User: What surface of the target does this antibody Fv cover? The target is a lysyl-tRNA synthetase from the Microgenomates group, possibly just one domain.

Target: MASRLEEILKEREKKIETLKLMGIDLYPARSEKEAENREVVENFGKYEGKEMTLAGRIMAWREHGKLIFGQIQDQSGRIQLFIRADEMGSTDKEKQTIGFKDLELLDIGDFIQATGLVVKTRTGEVSLQVKEIKIPTRMKPSASGIWIS

Starting binder: VH: QVQLQQSGPGLVKPSQTLSLTCGISGDSVSSSDYAWNWLRQSPSRGLEWLGRTQYRSSWRNDYAVSMKSRITINPDTSRNQFSLQLNSVTPEDTAVYYCAREGGGSGSGPVEAFGVWGRGTLVTVSS VL: QSVLTQPPSASGTPGQRVTISCSGSSSINSNYYVNWYQQVPGKPPKLLIYYNDDRPSGVSDRFSGSKSGTSASLAISGLQSEDEADYYCEALNVFKPTAVFGGGTKLTVL

A model of the two together, with the target as the first chain:
């Protein structure tokens, strides 16, 4: 049990170092999220087909070849991420976006921001069809001193 | 250890209703992880998807466009089964009928494929 | 009423690699994923490949799938006599409940 925990921590450290070498900023910051996850899930008709930026901690992550089904949770609840390799680009240092093949560098519990279209999958699950994944970066204080959330 | 056990008559007269039942062991028909499907197979048409029932906050039924005027699929939670009724059958409805579970295999997750099948029931429509 | 086209038959000798194609311009595009099933005579279909190229646990890595444009392929490497069966592709729409099957390919091991 203790040695298994040490192995898990070492693998997370390797993933973090890999992201740093790719130029991804790993410091937590306020996200650009536009709504609470529950608001989107419970009001699908209002959000259907809109491009939305949502955020939360990764609670589930299931890979099936070129598809990933994830879940992110904010204070309000969870929403499914529907991630297709064909809809994502490569990791981009300037945009600070993480590409499909580099998503394996993320772990359960990581805080992420996802941008995509609000859809239902064939199971009826309200989901975000993801175009971009970011680790939110720290935003500078505005001149008025108001933090942007 | 999920098993699907089919039952129902193997001979049906034209214009009558074909009725089949699929019993489920090892899972619940009301589990939100899965959808419960009917399919059929004949030499002339091959495999055809007929429809499904699933529970996600409420019961939802989906039917193939070609079938939806004649087909009903009903869950029965008290018996842990789901049924197929196909009205006004003709000899063209002669086929082996299968029930199948759609969804995650041995674990939870969105495996959108027919991973567990019943053994099949040959239904012959003849006078 | 979309149709998936498969060759009606395929053959190979033990140890060879065989591919089975599945095509359908309206039924295989970016909103569709392809599953593959093996059917031994007298038995129900068995899932071999889902989401284009993923294998369920218990399926040999001799089976592999691929999808490109409006077509998909099932490959069987190291062909064995027990691979003699019918093989079906299925197109799954990721947003709708519909499922469409190919006509099947009878594989003979010579």
């Amino acid at each position: 049990m203790a040695s298994r925990l040490e192995e898990i921590l070492k693998e997370r450290e390797k993933k973090i170092e890999t992201l740093k070498l790719m130029g991804i900023d790993l410091y937590p910051a306020r996200s650009e999220k536009e709504a609470e996850n529950r608001e989107v899930v419970e009001n699908f008709g209002k959000y259907e087909g809109k491009e939305m930026t949502l955020a939360g901690r990764i609670m589930a992550w299931r890979e099936h070849g070129k598809l990933i089904f994830g879940q992110i949770q904010d204070q309000s609840g969870r929403i499914q991420l529907f991630i297709r390799a064909d809809e994502m680009g490569s990791t981009d240092k300037e945009k600070q976006t993480i590409g499909f093949k580099d998503l394996e560098l993320l772990d359960i519990g990581d805080f992420i921001q996802a941008t995509g279209l609000v859809v239902k999958t064939r199971t009826g699950e309200v989901s975000l069809q993801v175009k971009e994944i970011k680790i939110p970066t720290r935003m500078k204080p505005s001149a008025s001193g108001i933090w942007i959330s | 250890q999920v098993q699907l056990q089919q039952s129902g008559p193997g001979l049906v007269k034209p214009s009558q209703t074909l009725s089949l039942t699929c019993g489920i062991s090892g899972d619940s028909v009301s589990s939100s992880d899965y959808a419960w499907n009917w399919l059929r197979q004949s030499p002339s048409r091959g495999l055809e998807w007929l429809g499904r029932t699933q529970y996600r906050s409420s019961w939802r039924n989906d039917y193939a466009v070609s079938m939806k005027s004649r087909i009903t699929i009903n869950p029965d939670t008290s018996r842990n089964q789901f049924s197929l009724q196909l009205n006004s059958v003709t000899p063209e409805d002669t086929a082996v009928y299968y029930c199948a579970r759609e969804g995650g295999g041995s674990g939870s997750g969105p495996v959108e494929a027919f991973g567990v099948w019943g053994r099949g029931t040959l239904v012959t429509v003849s006078s | 009423q979309s149709v998936l086209t498969q060759p009606p038959s395929a053959s190979g000798t033990p140890g060879q690699r065989v591919t089975i194609s599945c095509s359908g311009s309206s039924s295989i595009n970016s909103n569709y994923y392809v599953n593959w099933y093996q059917q031994v005579p007298g038995k129900p279909p068995k899932l071999l490949i889902y989401y284009n190229d993923d294998r369920p646990s218990g399926v040999s890595d001799r089976f592999s799938g691929s999808k490109s444009g409006t077509s998909a392929s099932l490959a069987i490497s190291g062909l064995q006599s027990e691979d003699e069966a019918d093989y079906y592709c299925e197109a799954l729409n990721v947003f709708k409940p519909t499922a469409v099957f190919g006509g099947g390919t009878k594989l003979t091991v010579l």

Advisor: It covers a patch of strands and adjoining loops, from His64 and Leu67 across Phe82 and Arg84 to Arg122, Thr123 and Glu125. Binder residues carry HC or LC, for heavy or light chain, and are numbered sequentially along each; unprefixed residues are the target's. Every structure and outcome here is a computed prediction, not a laboratory measurement. Each step is compared with the incumbent, the best design so far.

User: Is LC p.Lys96Ser a gain, a loss or neutral for binding?

Advisor: A predicted loss. In CDR-L3, LC Lys96 hydrogen-bonds to Arg122 through its backbone, whereas serine hardly reaches it. The HC Arg56 salt bridge to Glu125 also goes, as do LC Tyr33's contacts with Leu67 and Arg84. Lysine may help shape the loop, and it stays.

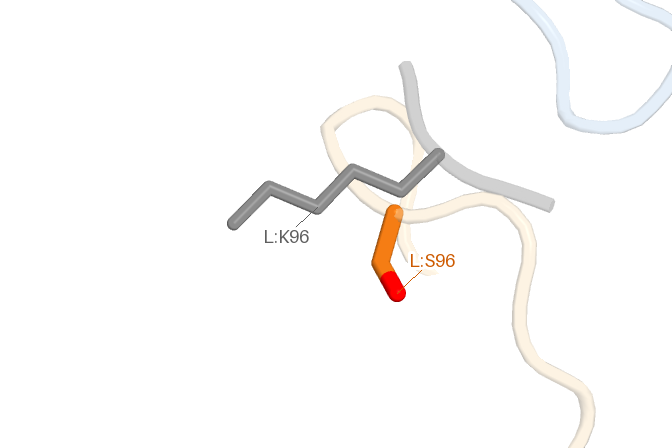
LC p.Lys96Ser, old binder overlaid on the new pose, with the old side chain gray, the new orange, and no target residue (blue in these close-ups) near enough to draw. The close-ups each come from a single predicted structure, whose polar contacts are dashed; some don't hold up in repeat predictions, and the text doesn't count them.

User: Would LC p.Ala99Asp likely compromise the hold on the target?

Advisor: Unlikely; the predicted hold stays about the same. Alanine in CDR-L3 has no steady contact, and aspartate adds a salt bridge with Arg122. However, HC Arg52 and LC Pro97 lose hydrogen bonds to Arg122, and HC Arg56 leaves Thr123, perhaps cancelling the benefit. The incumbent stands.

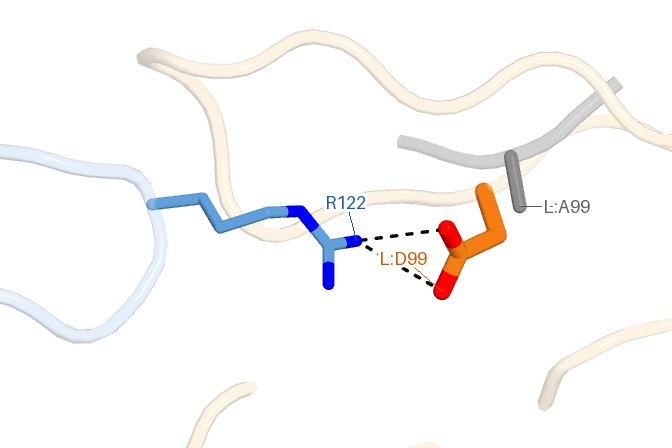
LC p.Ala99Asp with the target's Arg122.

User: What happens to binding with HC p.Glu112Asp?

Advisor: It is predicted to improve. Both acids lie against Arg122 from CDR-H3, and HC Arg60 gains a hydrogen bond to the Gly124 backbone. Aspartate keeps the charge on a shorter side chain, which may let the target loop settle closer. This becomes the incumbent.

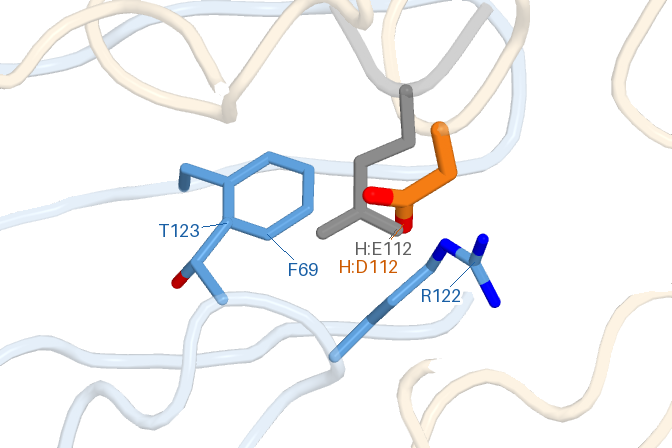
HC p.Glu112Asp with the target's Phe69, Arg122 and Thr123.

User: Is LC p.Ala99Thr predicted to be the better binder?

Advisor: No, it is predicted to be comparable. Alanine only grazes Arg122, and threonine makes no steady contact. A small, uncharged side chain seems to offer little here, so the replacement is dropped.

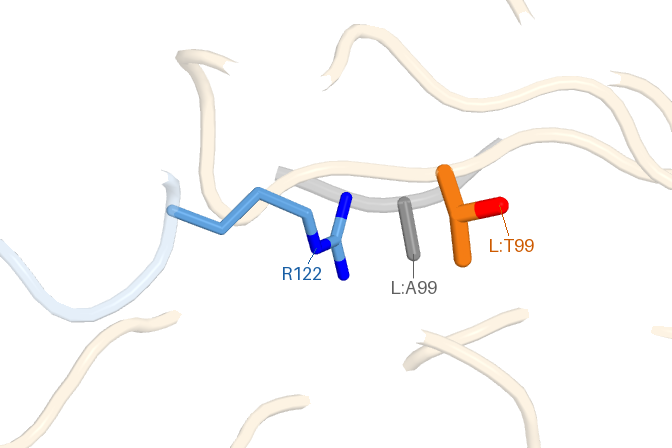
LC p.Ala99Thr with the target's Arg122.

User: How would you label HC p.Arg52Val: gain, loss or neutral?

Advisor: A large predicted loss. HC Arg52, in CDR-H2, hydrogen-bonds to the backbone of Arg122 despite their like charges. Valine is short and has no side-chain donor, which may explain the result, but the variant's pose is too uncertain to read contacts from. Arginine stays.

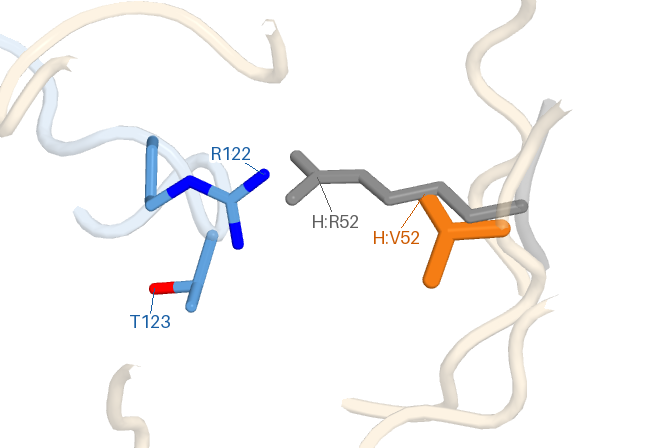
HC p.Arg52Val with the target's Arg122 and Thr123.

User: Is HC p.Val111Glu likely to weaken the hold?

Advisor: Yes, a weaker hold is predicted. This CDR-H3 valine rests against His64, while glutamate forms a salt bridge with Arg62 instead. The charge pair apparently fails to repay the lost packing and the cost of stripping water from a carboxylate. Valine stays.

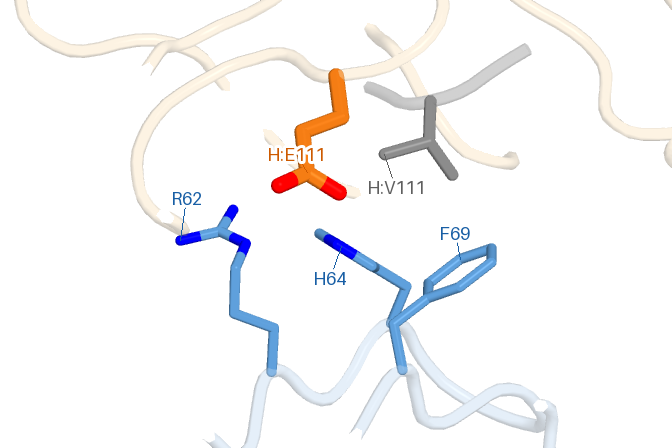
HC p.Val111Glu with the target's Arg62, His64 and Phe69.

User: What does LC p.Asp53Glu do to binding?

Advisor: It leaves predicted binding roughly unchanged. Either acid in this CDR-L2 position forms a salt bridge with Lys66, whose flexible side chain can presumably accommodate both lengths. The incumbent keeps aspartate.

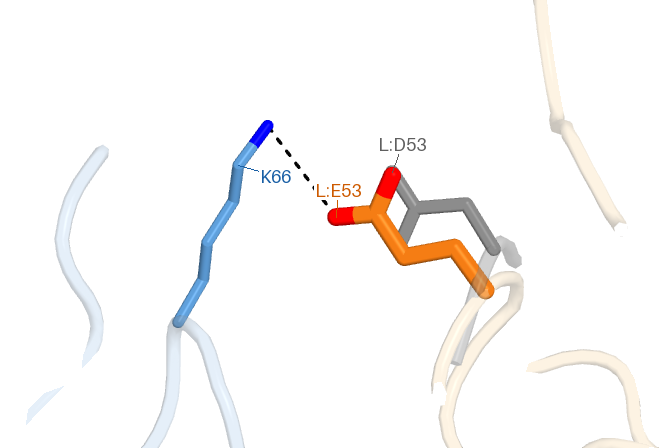
LC p.Asp53Glu with the target's Lys66.

User: Does HC p.Arg56Leu come out as the better binder?

Advisor: No, it is predicted to be worse. Leucine preserves this CDR-H2 residue's packing against Thr123 but cannot keep its salt bridge with Glu125. HC Gln54 and HC Arg60 also lose hydrogen bonds to the backbones of Thr123 and Gly124, respectively. The charge pair probably steadies this edge, and arginine stays.

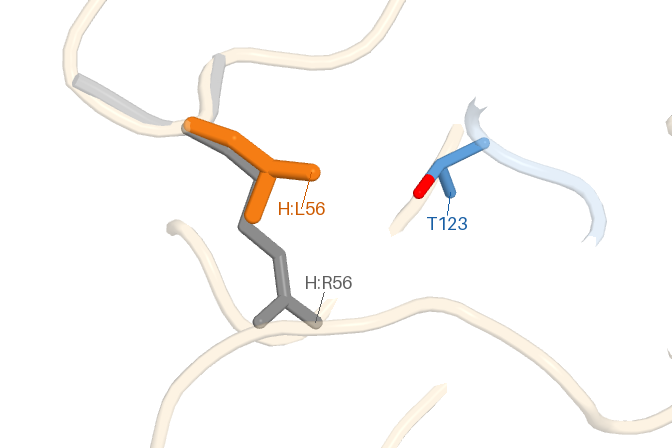
HC p.Arg56Leu with the target's Thr123, the old binder overlaid on the new pose.

User: Gain, loss or neutral for HC p.Gly104Thr?

Advisor: A predicted gain. Glycine in CDR-H3 has no steady contact, whereas threonine nestles against Thr123. The HC Gly107 backbone gains a hydrogen bond to His64, and LC Phe95 meets Gln129. Threonine may both fill a gap and restrain a glycine-rich loop. It joins the incumbent.

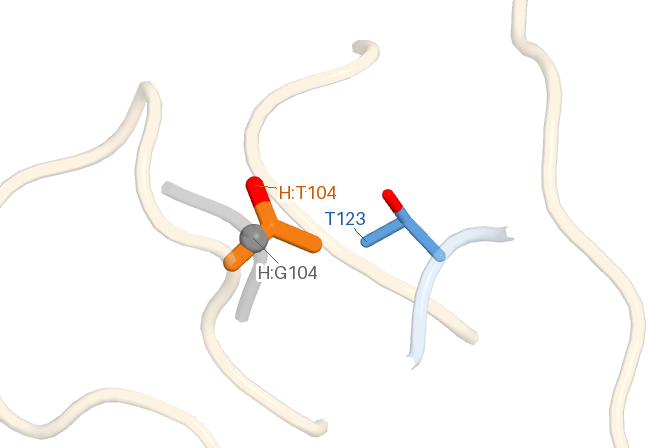
HC p.Gly104Thr with the target's Thr123.

User: Would LC p.Val94Phe compromise the hold?

Advisor: Probably not; the predicted hold is much the same. Both residues touch Phe82 from CDR-L3 and share a backbone hydrogen bond with Arg122. The ring also reaches Leu67 and Arg84, but LC Asn31 and LC Tyr33 lose their hydrogen bonds to Arg84, and LC Tyr33 its packing there. That looks like an even trade, and valine stays.

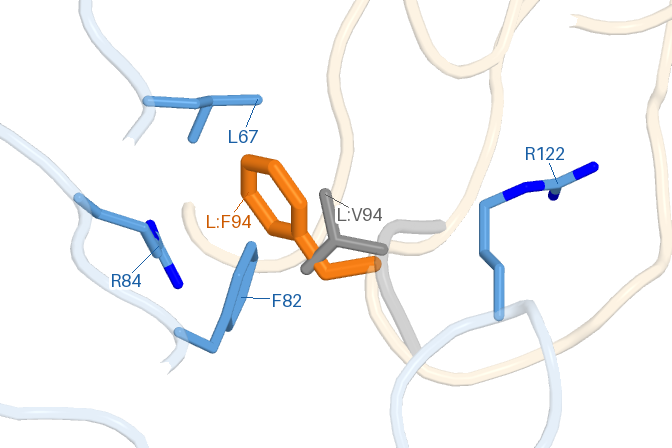
LC p.Val94Phe with the target's Leu67, Phe82, Arg84 and Arg122.

User: What happens if we go with LC p.Asp54Met + LC p.Leu92Trp?

Advisor: Predicted binding improves, and the pose shifts. In CDR-L2, aspartate only brushes His64, Gly65 and Lys66, while methionine lies along Gly65, Lys66 and Leu67. In CDR-L3, tryptophan extends leucine's contact with Arg122 to Thr121.

HC Arg52 and HC Glu102 now press against Thr123, while HC Gln54, HC Arg56 and HC Arg60 lose contacts there. HC Asp112 gains a hydrogen bond to the Arg122 backbone. Larger nonpolar surfaces plausibly fit better, but neither replacement can be credited alone. Both are carried forward.

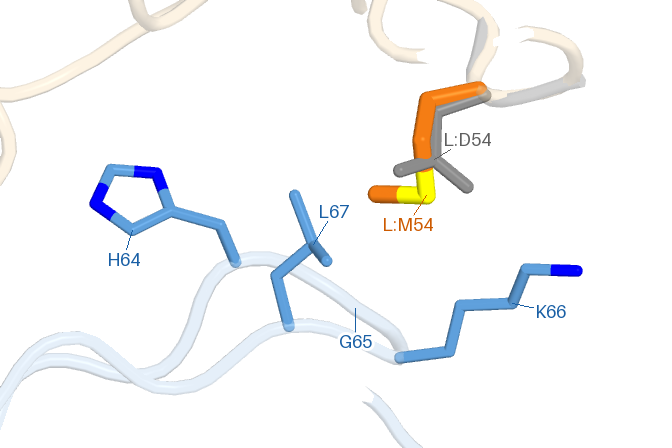
LC p.Asp54Met with the target's His64, Gly65, Lys66 and Leu67, the old binder overlaid on the new pose.

User: On this incumbent, is LC p.Ala99Asp predicted to be the better binder?

Advisor: Yes, it is predicted to be better. Aspartate again turns a negligible contact into a salt bridge with Arg122. LC Pro97 stops packing against Arg122, but the HC Gly107 backbone gains a hydrogen bond to Arg62. This replacement was neutral earlier, so the altered surroundings may now accommodate the bridge at less cost. It enters the incumbent.

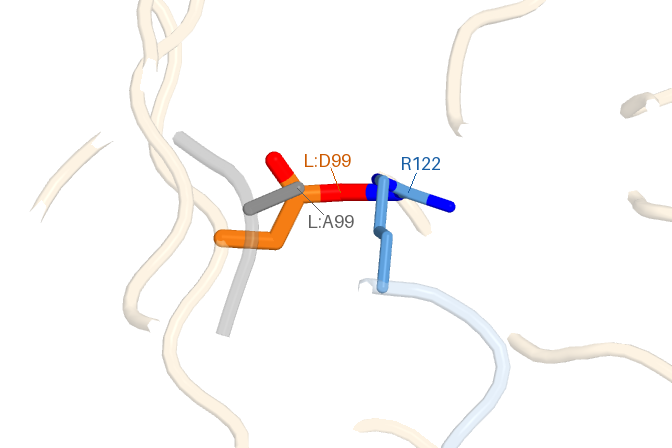
LC p.Ala99Asp with the target's Arg122.

User: Does LC p.Val94Ile count as a gain, a loss or neutral?

Advisor: Neutral, by prediction. In the current pose, both residues sit against Val119 and share a backbone hydrogen bond with Lys120. LC Lys96 gains a salt bridge with Glu48, without evident benefit. Similar branched side chains seem to serve equally, and valine stays.

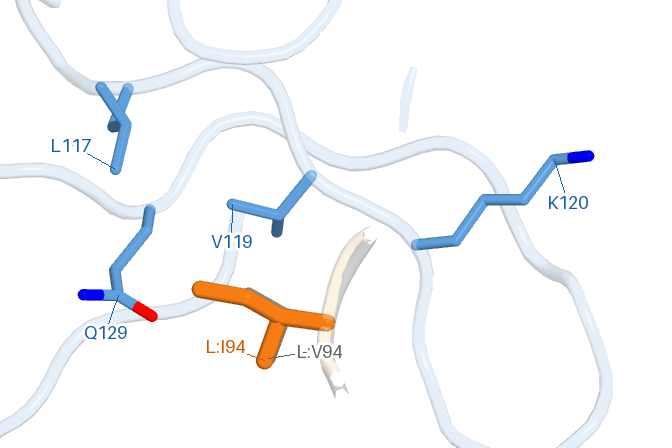
LC p.Val94Ile with the target's Leu117, Val119, Lys120 and Gln129.

User: Would HC p.Asp112Phe + LC p.Val94Tyr likely loosen the hold?

Advisor: Yes, the predicted hold is far weaker. Phenylalanine keeps contact with Thr121 and Arg122 and reaches Phe69 and Phe82. It gives up aspartate's hydrogen bonds to the Arg122 and Thr123 backbones, though its own backbone bonds to Arg122. Tyrosine adds Phe82 and Gln129 to the Val119 contact but loses the backbone bond with Lys120.

Elsewhere, LC Tyr33 leaves Phe82, LC Tyr51 leaves Phe69 and LC Trp92 leaves Thr121. The new rings may crowd out established partners, though the blame cannot be divided. Neither is kept.

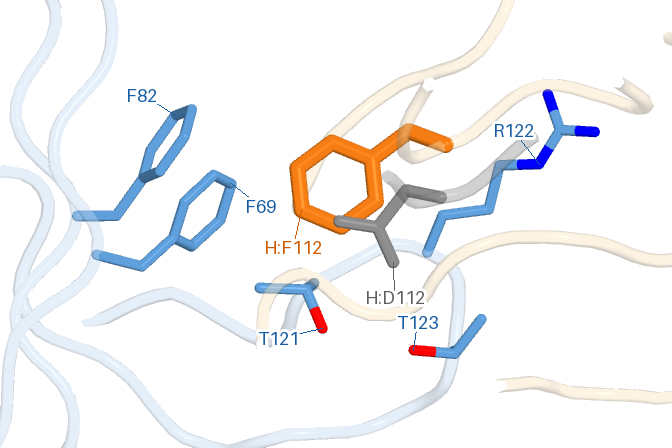
HC p.Asp112Phe with the target's Phe69, Phe82, Thr121, Arg122 and Thr123.

User: How does binding respond to LC p.Asp99Tyr?

Advisor: It is predicted to weaken. Tyrosine leans on Arg122 and hydrogen-bonds to its backbone, but the salt bridge is gone. HC Arg56 gains a hydrogen bond to the Thr123 backbone as HC Asp112 loses its own, and LC Tyr33 loses its bond to Gln129. In this setting, charge seems more useful than bulk, so aspartate stays.

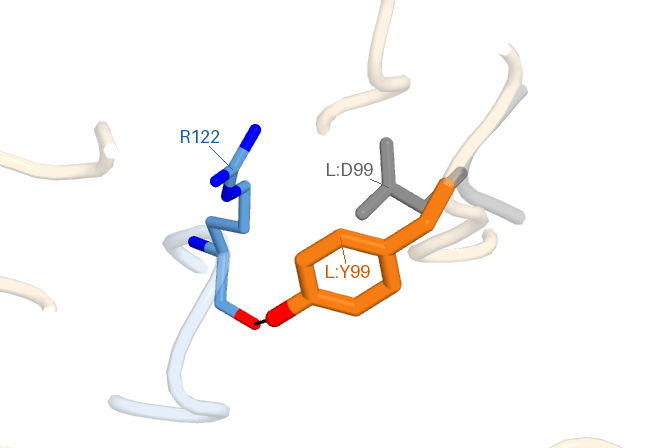
LC p.Asp99Tyr with the target's Arg122.

User: Is HC p.Glu102His + HC p.Gly107Gln predicted to bind better?

Advisor: No, it is predicted to be far worse. Both sit in CDR-H3. Histidine still touches Arg122 and Thr123 but lacks glutamate's salt bridge with Arg122, against which LC Asp99 now packs. Glutamine retains glycine's backbone hydrogen bond to His64 and loses the one to Arg62. Lost charge pairing, reduced backbone freedom or both could be responsible. The incumbent stands.

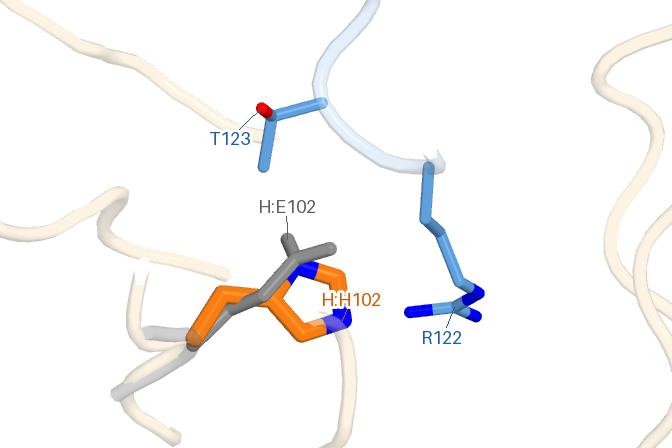
HC p.Glu102His with the target's Arg122 and Thr123.

User: Which design is best overall?

Advisor: The one carrying HC p.Gly104Thr + HC p.Glu112Asp + LC p.Asp54Met + LC p.Leu92Trp + LC p.Ala99Asp. It is predicted to bind far better than the starting design, and its interface is modelled with confidence.

Final binder: VH: QVQLQQSGPGLVKPSQTLSLTCGISGDSVSSSDYAWNWLRQSPSRGLEWLGRTQYRSSWRNDYAVSMKSRITINPDTSRNQFSLQLNSVTPEDTAVYYCAREGTGSGSGPVDAFGVWGRGTLVTVSS VL: QSVLTQPPSASGTPGQRVTISCSGSSSINSNYYVNWYQQVPGKPPKLLIYYNDMRPSGVSDRFSGSKSGTSASLAISGLQSEDEADYYCEAWNVFKPTDVFGGGTKLTVL

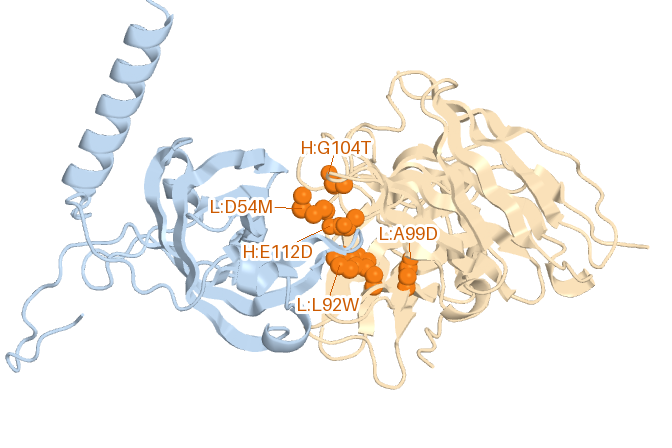
The whole final complex, with the target pale blue, the binder pale orange and side chains that differ from the start as orange spheres.

User: What does this target want from a binder?

Advisor: The predictions favor surrounding Arg122 with acids. HC Glu102, LC Glu90 and LC Asp99 form salt bridges with it, while the short HC Asp112 hydrogen-bonds to the backbone of its loop. They also favor arginine at HC 52 for that backbone, arginine at HC 56 for Glu125, and threonine at HC 104 against Thr123.

Nonpolar side chains suit the neighboring surface: HC Val111 against His64 and Phe69, and, supported only as a pair, LC Met54 along Lys66 and Leu67 with LC Trp92 against Thr121 and Arg122. LC Tyr33, LC Tyr51 and LC Phe95 cover the strands, and the glycine-rich CDR-H3 backbone bonds to Arg62 and His64. LC 53 accepts either acid, and LC 94 tolerates isoleucine or, in the earlier pose, phenylalanine.

The predictions argue against nonpolar replacements for those CDR-H2 arginines, serine at LC 96, an acid at HC 111, and giving up charge or backbone bonds around Arg122 for bulk. They favor new contacts that leave the existing network largely intact.